# Nanobody substitutions against an Actinomycetes HIT domain-containing protein

The target was a HIT domain-containing protein from Actinomycetes.

Target sequence: MNPGHLLVIPRAHVADVGTDPVVSAAAMTRAAELAADLPAANVITSKGSAATQTVFHLHIHVVPRADGDGLPLPWTPQHNARTRTPMGDQQ

Starting nanobody (VHH), numbered sequentially along the chain: QVQLQESGGGLVQAGGSLRLSCAASGRTFDIYAMGWFRQAPGKEREFVATINQDDGSTYYTDSVKGRFTISRDNAKNTVYLQMNSLKPDDTAVYYCAADIIIVIGAPPGRYYNYWGQGTQVTVSS

Predicted structure:
């Protein structure tokens, strides 16, 4: 786990974010409080092996971000680079 | 889902004792750290005592050390607060709370997410 990365985990066993919305809401409230102390963050949870879930107990990741840290996300240019000119080339 | 119900409050003279109970419903009581808080009229809610789910270790705010004892009975899904040598300053609504969320990668802390309805304790002089 990278420095500054936080994991928010309910003590009760729930497999994923969809299993018990009341427990998920409590976990997300805590994640939001932690994220409020960060200038930038992604808050991420995964459900199912296709979404890369490997431990079937709810984890909410609070991932601190900085300019140029290189974390790929579904909408970042590296995700789309093979199919069209990146949007930044049009400046 | 956890629900918490406090009982045992009432009116007591200074120097007296009360025992508060907090009954929990649900299957997961033994995995939660449990705590007691209190709120006097016009004041912010303050921490009183906590008991760890793992090793049963306890922690108390300074104003109650030596007078109050927190304990738990996992077979009965109940946490207790034994209050001895009560003072008028102990007058408050007492709340039971559960810490149901773990945070890994941050300094340890208790984050109470489930709360009971409260029970009134009044200590007369």
């Amino acid at each position: 786990m990278n420095p500054g990365h936080l994991l928010v985990i309910p003590r009760a066993h729930v497999a994923d974010v969809g299993t018990d919305p009341v427990v998920s809401a409590a976990a997300m409230t805590r994640a939001a409080e932690l994220a409020a102390d960060l200038p930038a963050a992604n808050v991420i949870t995964s459900k199912g092996s296709a979404a890369t879930q490997t431990v079937f107990h709810l984890h909410i990741h609070v991932v601190p971000r900085a300019d140029g840290d290189g974390l790929p996300l579904p909408w970042t240019p590296q995700h789309n680079a093979r199919t069209r000119t990146p949007m930044g080339d049009q400046q | 889902q956890v629900q918490l119900q406090e009982s045992g409050g009432g009116l007591v003279q200074a120097g007296g004792s009360l025992r508060l109970s907090c009954a929990a419903s649900g299957r997961t009581f033994d995995i939660y750290a449990m705590g007691w808080f209190r709120q006097a009229p016009g004041k912010e809610r303050e921490f009183v005592a906590t008991i760890n789910q793992d090793d049963g270790s306890t922690y108390y705010t300074d104003s109650v050390k030596g007078r109050f004892t927190i304990s738990r009975d996992n077979a009965k899904n109940t946490v207790y607060l034994q209050m001895n040598s009560l003072k008028p300053d102990d007058t408050a609504v007492y709340y039971c709370a559960a810490d149901i969320i773990i945070v890994i990668g941050a300094p340890p802390g208790r984050y109470y997410n489930y709360w009971g309805q409260g029970t009134q304790v009044t200590v007369s002089s």

All structures and effects on binding described here were predicted by computation, and none was measured.

## Variant 1: D54->S + I101->L

The binder's D54, in CDR2, had no lasting contact with the target. I101, in CDR3, lay against the target's strand residue P10 and helix residues A26, A27 and R30. The variant was favored by the calculation and became the baseline.

L101 kept P10, A27 and R30 and exchanged A26 for V8, while S54 grazed the target's R11. The binder's I104 and Y111 gained contacts with the target's L7 and E33, respectively, although I31 and D99 lost some around R11. Leucine may have reached further toward the strand, but its share could not be separated from the serine's.

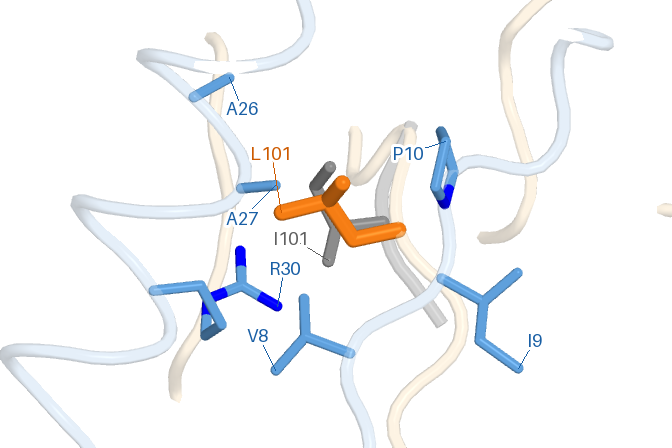
I101->L is shown with target residues V8, P10, A26, A27 and R30, with the old side chain in gray, the new one in orange and the target's residues in blue. Here and below, any dashes link polar atoms that lie close in one sampled model; the text goes by what most predictions agree on, which may be fewer bonds.

## Variant 2: S54->D + L101->V

The binder's S54 sat at the edge of the target's R11, and L101 bridged the target's strand and helix. This pair was predicted to impair binding and was dropped.

D54 made no stable contact. V101 held A27 and R30 but lost V8 and P10, and the binder's I104 stopped packing against the target's L7. Valine was probably too short to span the gap, and renewed contacts from the binder's I31 and D99 to R11 did not compensate.

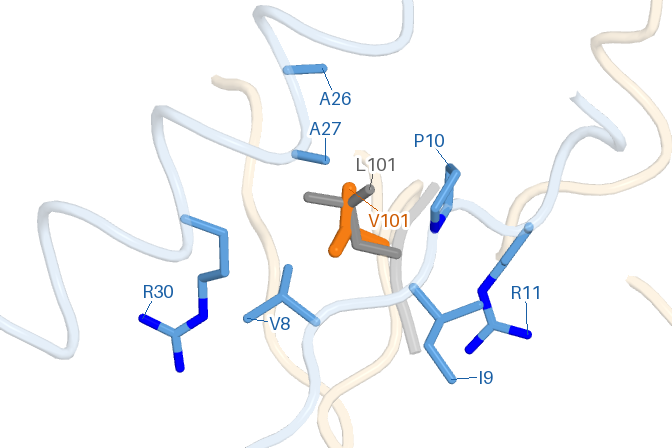
L101->V is shown with target residues V8, P10, A27 and R30.

## Variant 3: D30->Q + Y32->S

In CDR1, the binder's D30 brushed the target's loop residues R11 and A12, and Y32 rested on R11. Binding was predicted to improve, so both substitutions entered the baseline.

Q30 settled against A12, and S32 still reached R11. In CDR3, I102 gained packing with the target's R11, and V103 with its L34. A smaller residue at 32 may have left more room for the arginine, although neither substitution was tested alone.

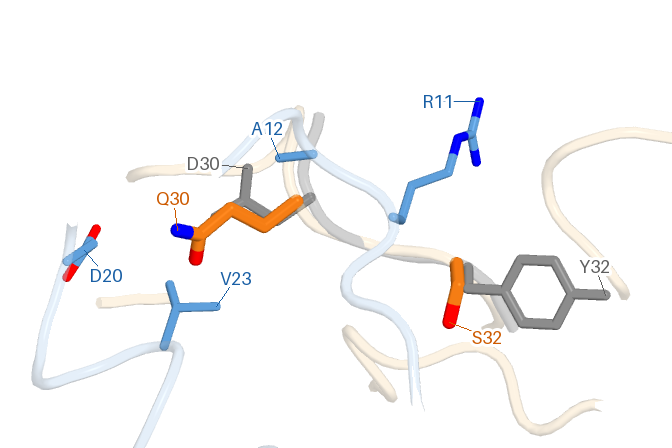
D30->Q + Y32->S is shown with target residues R11, A12, D20 and V23.

## Variant 4: I102->L + G105->D

The binder's I102 formed a backbone hydrogen bond with the target's I9 and leaned on R11. G105 lightly touched the target's H5 and L6. The calculation disfavored the variant, and the baseline stood.

L102 kept the hydrogen bond but packed against I9 in place of R11, while D105 only skimmed L6. Isoleucine's β-branched shape generally suits an extended backbone better than leucine's, and the aspartate added a charge with no partner. Either could have contributed.

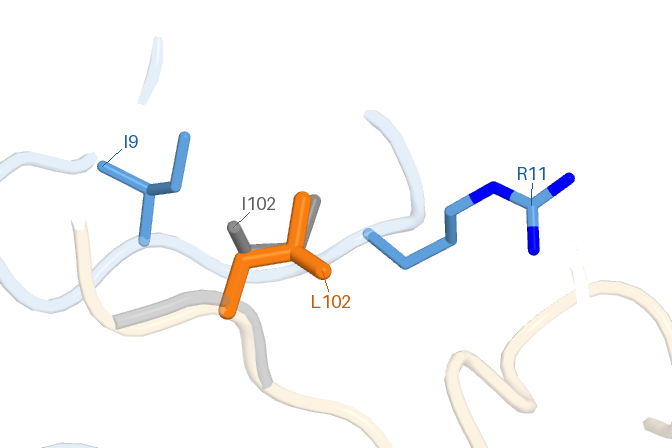
I102->L is shown with target residues I9 and R11.

## Variant 5: A106->I + Y111->Q

The binder's A106 made slight contact with the target's L6. Y111 lay along the target helix at R30 and E33, with a backbone-mediated hydrogen bond to R30. The variant was strongly disfavored by the calculation and was discarded.

I106 packed against the target's L6 and L34, but Q111 kept only a faint contact with R30. Losing the broad aromatic surface on the helix probably outweighed the new hydrophobic contacts.

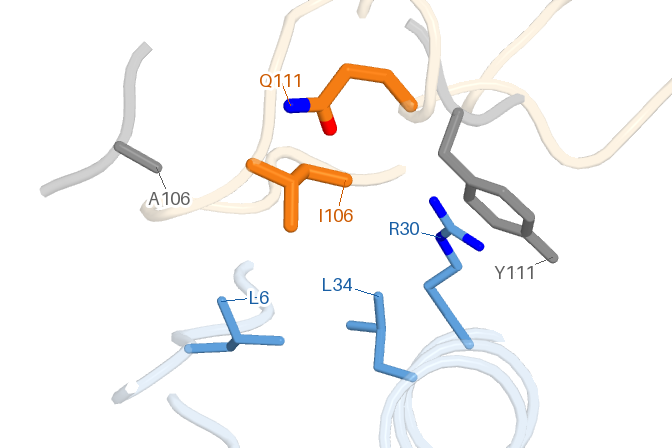
Y111->Q + A106->I is shown with target residues L6, R30 and L34, with the old binder superposed on the new pose.

## Variant 6: L101->N + I104->V + G105->Y + Y111->V

The binder's L101 contacted the target's V8, P10, A27 and R30. I104 paired its backbone with the target's L7 and packed against L7 and I9. G105 bordered H5 and L6, and Y111 covered R30 and E33. Together, the substitutions were predicted to impair binding severely, and none was kept.

No reliable binding arrangement emerged, so the new contacts could not be read. A polar residue in a largely nonpolar site, two shortened side chains and a bulky replacement for glycine were all plausible causes.

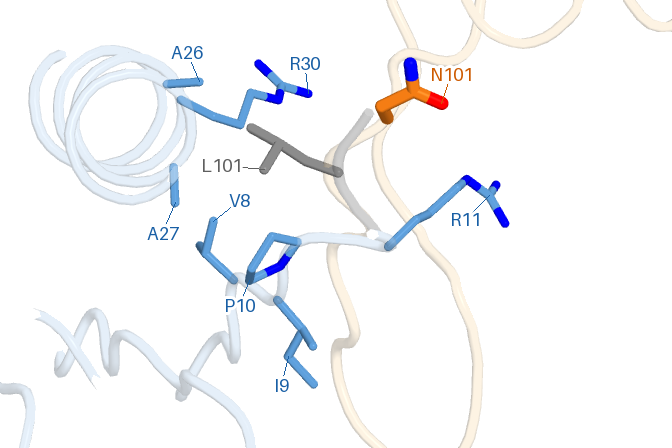
L101->N is shown with target residues V8, P10, A27 and R30.

## Variant 7: I31->Y + S32->F

Both binder residues met the target's R11, I31 through a backbone-mediated hydrogen bond and S32 through packing. The calculation disfavored this pair by a wide margin, leaving the baseline unchanged.

Y31 only grazed R11 and A12, and F32 had no persistent contact. The binder's D99 moved its salt bridge from the target's R30 to R11, and D99 and L101 gained hydrogen bonds to R11. The binder's F29 lost the target's A12, and V103 lost R30. The adjacent rings may have been too bulky, shifting how the loops sat.

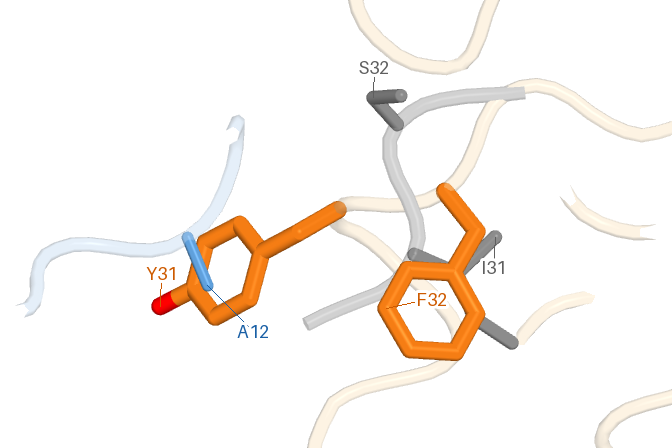
I31->Y + S32->F is shown with target residue A12, with the old binder superposed on the new pose.

## Variant 8: V103->T + A106->V

The binder's V103 rested against R30 and L34 of the target helix, and A106 just reached the target's L6. These substitutions were favored by the calculation and carried forward.

T103 hydrogen-bonded to R30 while staying against L34, and V106 lightly touched L6 and L34. The binder's Y111 gained packing with L34, though it lost its hydrogen bond to R30, as I31 did to R11. Threonine probably suited this mixed site by offering a hydroxyl to the arginine and a methyl group to the leucine, but V106 may also have helped.

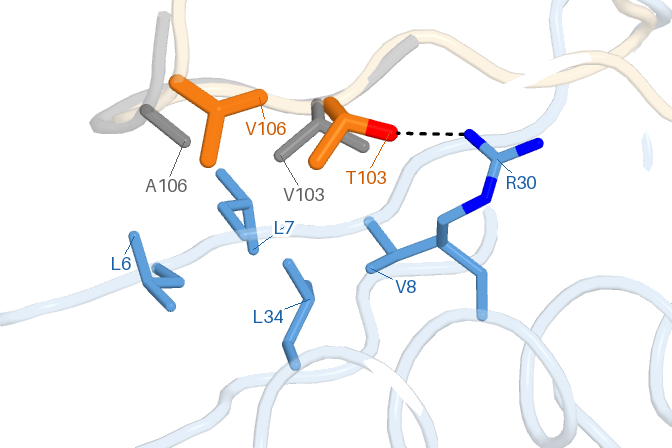
V103->T + A106->V is shown with target residues L6, V8, R30 and L34.

## Variant 9: S32->R + L101->M + I102->S + I104->R

The binder's S32 and I102 lay against the target's R11, and L101 sat between strand and helix. I102 and I104 made backbone hydrogen bonds with the target's I9 and L7, and I104 also packed against L7. Binding was predicted to be greatly impaired, and the variant was set aside.

The model could not place the binder with confidence. Removing both isoleucines may have weakened the strand pairing, and R32 may have been repelled by R11, but no single cause could be identified.

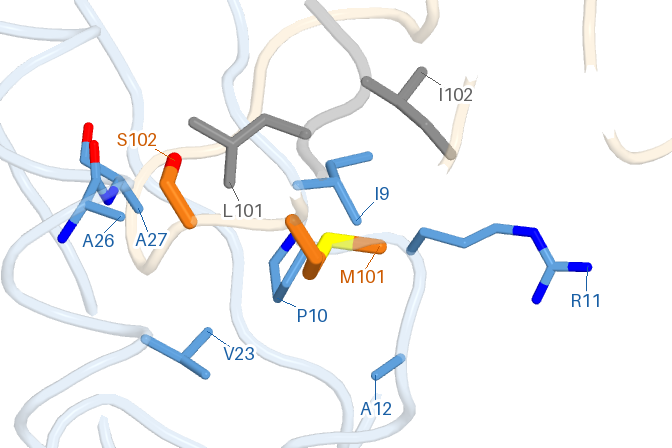
L101->M + I102->S is shown with target residues I9, P10, R11 and A27, with the variant superposed on the earlier design's pose.

## Variant 10: T103->Y + I104->N

The binder's T103 engaged the target's R30 and L34, while I104 held L7 through both backbone and side chain. The calculation strongly disfavored the variant, so the baseline remained.

Y103 packed against V8 and R30 without the hydrogen bond. N104 lost the backbone pairing and only brushed H5, L6 and L7. The binder's V106 gained the target's L6, but D99 lost its salt bridge to R30 and Y111 stopped packing on the helix. The large ring may have crowded its neighbors, while asparagine probably matched the nonpolar strand poorly.

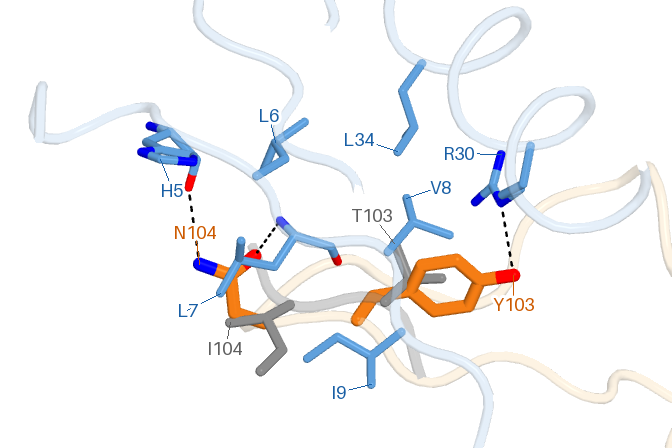
T103->Y + I104->N is shown with target residues L6, L7, V8, R30 and L34.

## Variant 11: F29->Q + Q30->D + I100->T + L101->I

In the binder's CDR1, F29 rested on the target's A12, and Q30 skimmed R11, A12 and V23. In CDR3, I100 paired its backbone with R11, and L101 contacted V8, P10, A27 and R30. The combination was predicted to improve binding and became the baseline.

Q29 only grazed R11, D30 packed against A12, and T100 preserved the backbone bond. I101 covered P10, A26, A27 and R30 and added a backbone-mediated hydrogen bond to R30, while the binder's I102 gained packing with the target's I9. CDR3 may have seated more closely, but no one substitution could be credited. Positions 30 and 101 had returned to their starting residues, suggesting that Q30 and L101 were not essential.

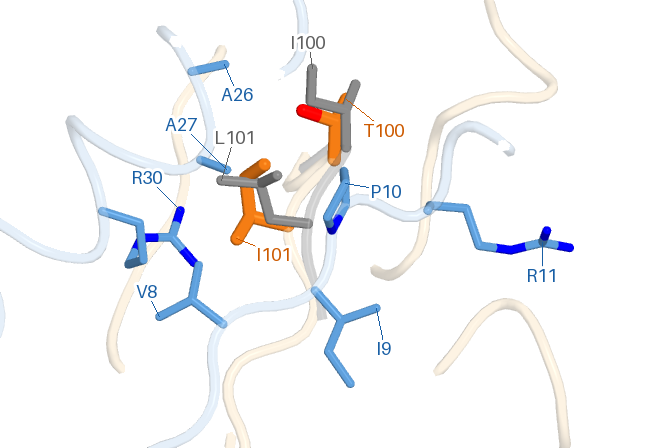
L101->I + I100->T is shown with target residues P10, R11, A26, A27 and R30.

## Variant 12: T100->P + Y111->T

The binder's T100 shared a backbone hydrogen bond with the target's R11, and Y111 lay over R30 and L34. The pair was heavily disfavored by the calculation and was not adopted.

P100 retained the backbone bond. T111 contacted and hydrogen-bonded to the target's E33, leaving R30 and L34. The binder's V106 gained the target's L6, but I101 lost its hydrogen bond to R30 and T103 lost L34. A small polar residue probably could not replace the tyrosine ring, and proline may also have strained the loop.

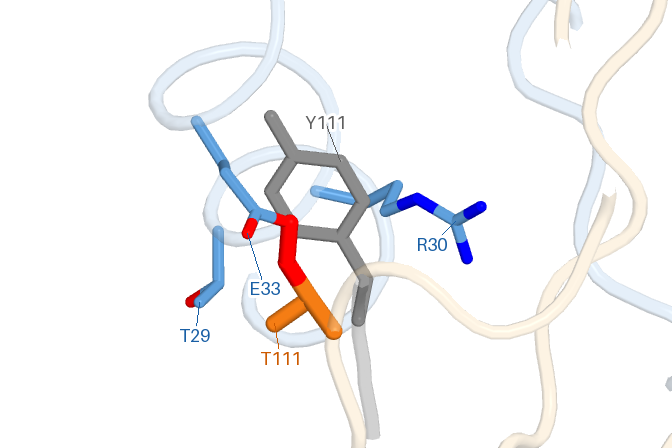
Y111->T is shown with target residues T29, R30 and E33, with the old binder superposed on the new pose.

## Variant 13: S32->Y + N113->Q

The binder's S32 and N113 made only marginal contact, with the target's R11 and R30 respectively. Their replacement was predicted to impair binding markedly, and the baseline was retained.

Y32 and Q113 remained just as peripheral, and the binder's Y111 gained packing with the target's E33. The contacts did not explain the result.

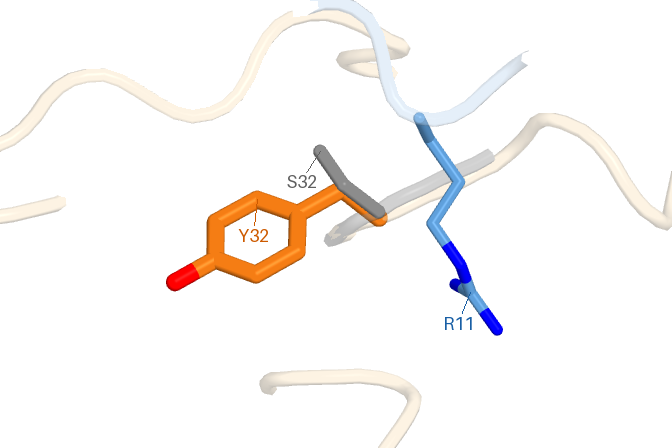
S32->Y is shown with target residue R11.

## Variant 14: D30->E + T103->V

The binder's D30 sat against the target's A12, while T103 hydrogen-bonded to the target's R30 and packed against L34. The calculation strongly disfavored this variant, and it was dropped.

E30 kept A12 but came close to the target's like-charged D20, which also formed a salt bridge with the binder's R27. V103 packed against R30 and L34 with no hydrogen bond. The binder's I101 lost its own bond to R30, and I102 lost packing with I9. Charge repulsion and the missing hydroxyl were both plausible causes, the latter agreeing with variant 8.

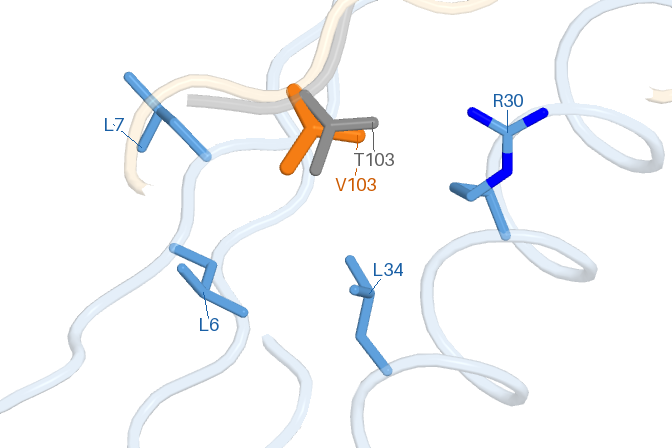
T103->V is shown with target residues L6, L7, R30 and L34.

## Variant 15: G105->K + Y111->T

The binder's G105 lay at the edge of the target's H5 and L6, and Y111 covered R30 and L34. A large impairment of binding was predicted, so neither substitution was kept.

The complex could not be modelled reliably. Every variant lacking Y111 had fared much worse than its baseline, which suggested that the ring mattered. However, each had carried other substitutions, and here lysine may also have fitted poorly in place of glycine.

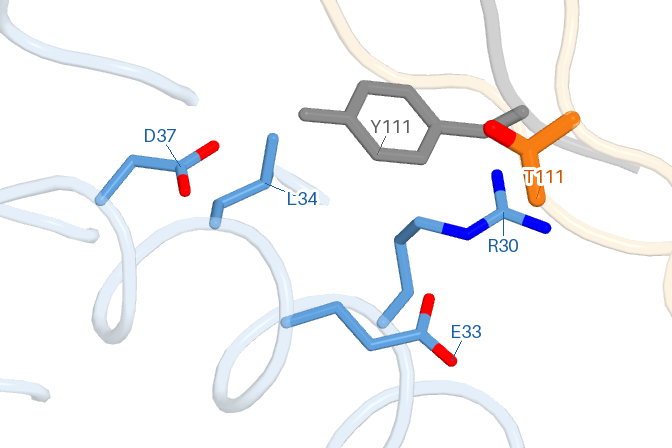
Y111->T is shown with target residues R30, E33, L34 and D37.

## Variant 16: S32->Y + N113->D

In the baseline, the binder's S32 was only just in contact with the target's R11, as was N113 with R30. The variant was disfavored by the calculation, and the baseline stayed.

Y32 packed against R11 while the binder's I102 lost that contact, so the ring may have competed for the arginine. D113 only brushed R30. The penalty was smaller than in variant 13, which differed only at 113. A negative charge near R30 may have helped, although no salt bridge appeared there.

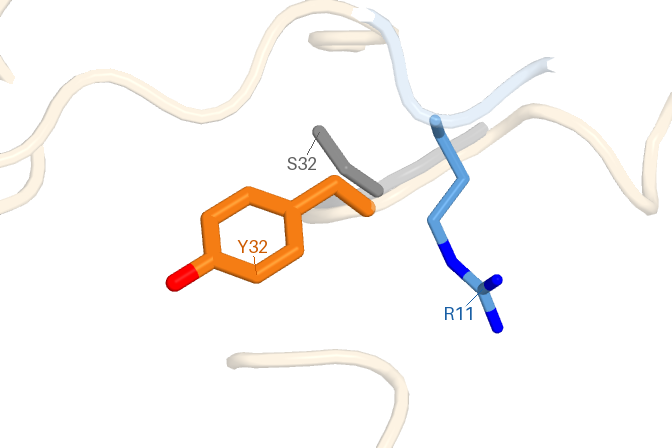
S32->Y is shown with target residue R11.

## Final design

Variant 11 was the best design overall. It was strongly favored over the start by the calculation, and its interface was predicted with confidence. Its net substitutions were F29->Q + Y32->S + D54->S + I100->T + V103->T + A106->V.

Final sequence: QVQLQESGGGLVQAGGSLRLSCAASGRTQDISAMGWFRQAPGKEREFVATINQSDGSTYYTDSVKGRFTISRDNAKNTVYLQMNSLKPDDTAVYYCAADTIITIGVPPGRYYNYWGQGTQVTVSS

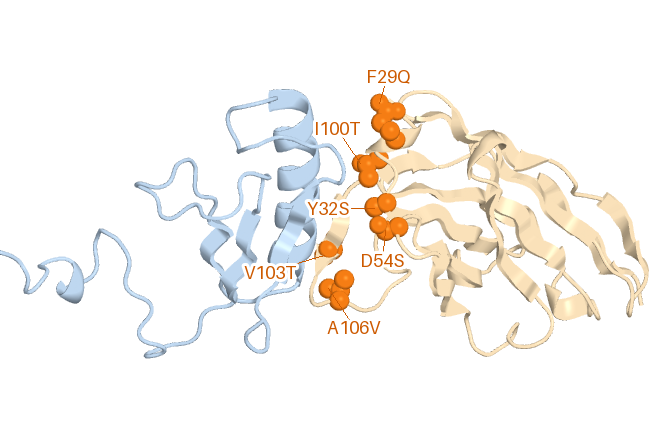
The whole final complex is shown with the target in pale blue, the binder in pale orange and the side chains that differ from the start as orange spheres.

## What the predictions favored against this target

CDR3 carried the interface, with binder positions 100, 102 and 104 pairing their backbones with the target's R11, I9 and L7. The predictions favored isoleucine at 102 and 104, where the side chains also packed against the target, while 100 accepted threonine or isoleucine. Position 101 suited isoleucine or leucine, nonpolar and long enough to bridge the target's P10 and its helix.

On that helix, the favored design placed a threonine at binder position 103 and a tyrosine at 111 against the target's R30 and L34, with the binder's D99 forming a salt bridge to R30. In CDR1, it had a small serine at 32 and an aspartate at 30 against the target's A12.

The predictions argued against short or polar residues at 101, polar ones at 102 or 104, bulky ones at 32 or 103, and replacing G105 or Y111. A longer acidic residue at binder position 30, near the target's D20, was also suspect. Because substitutions always came in groups, these preferences remained inferences.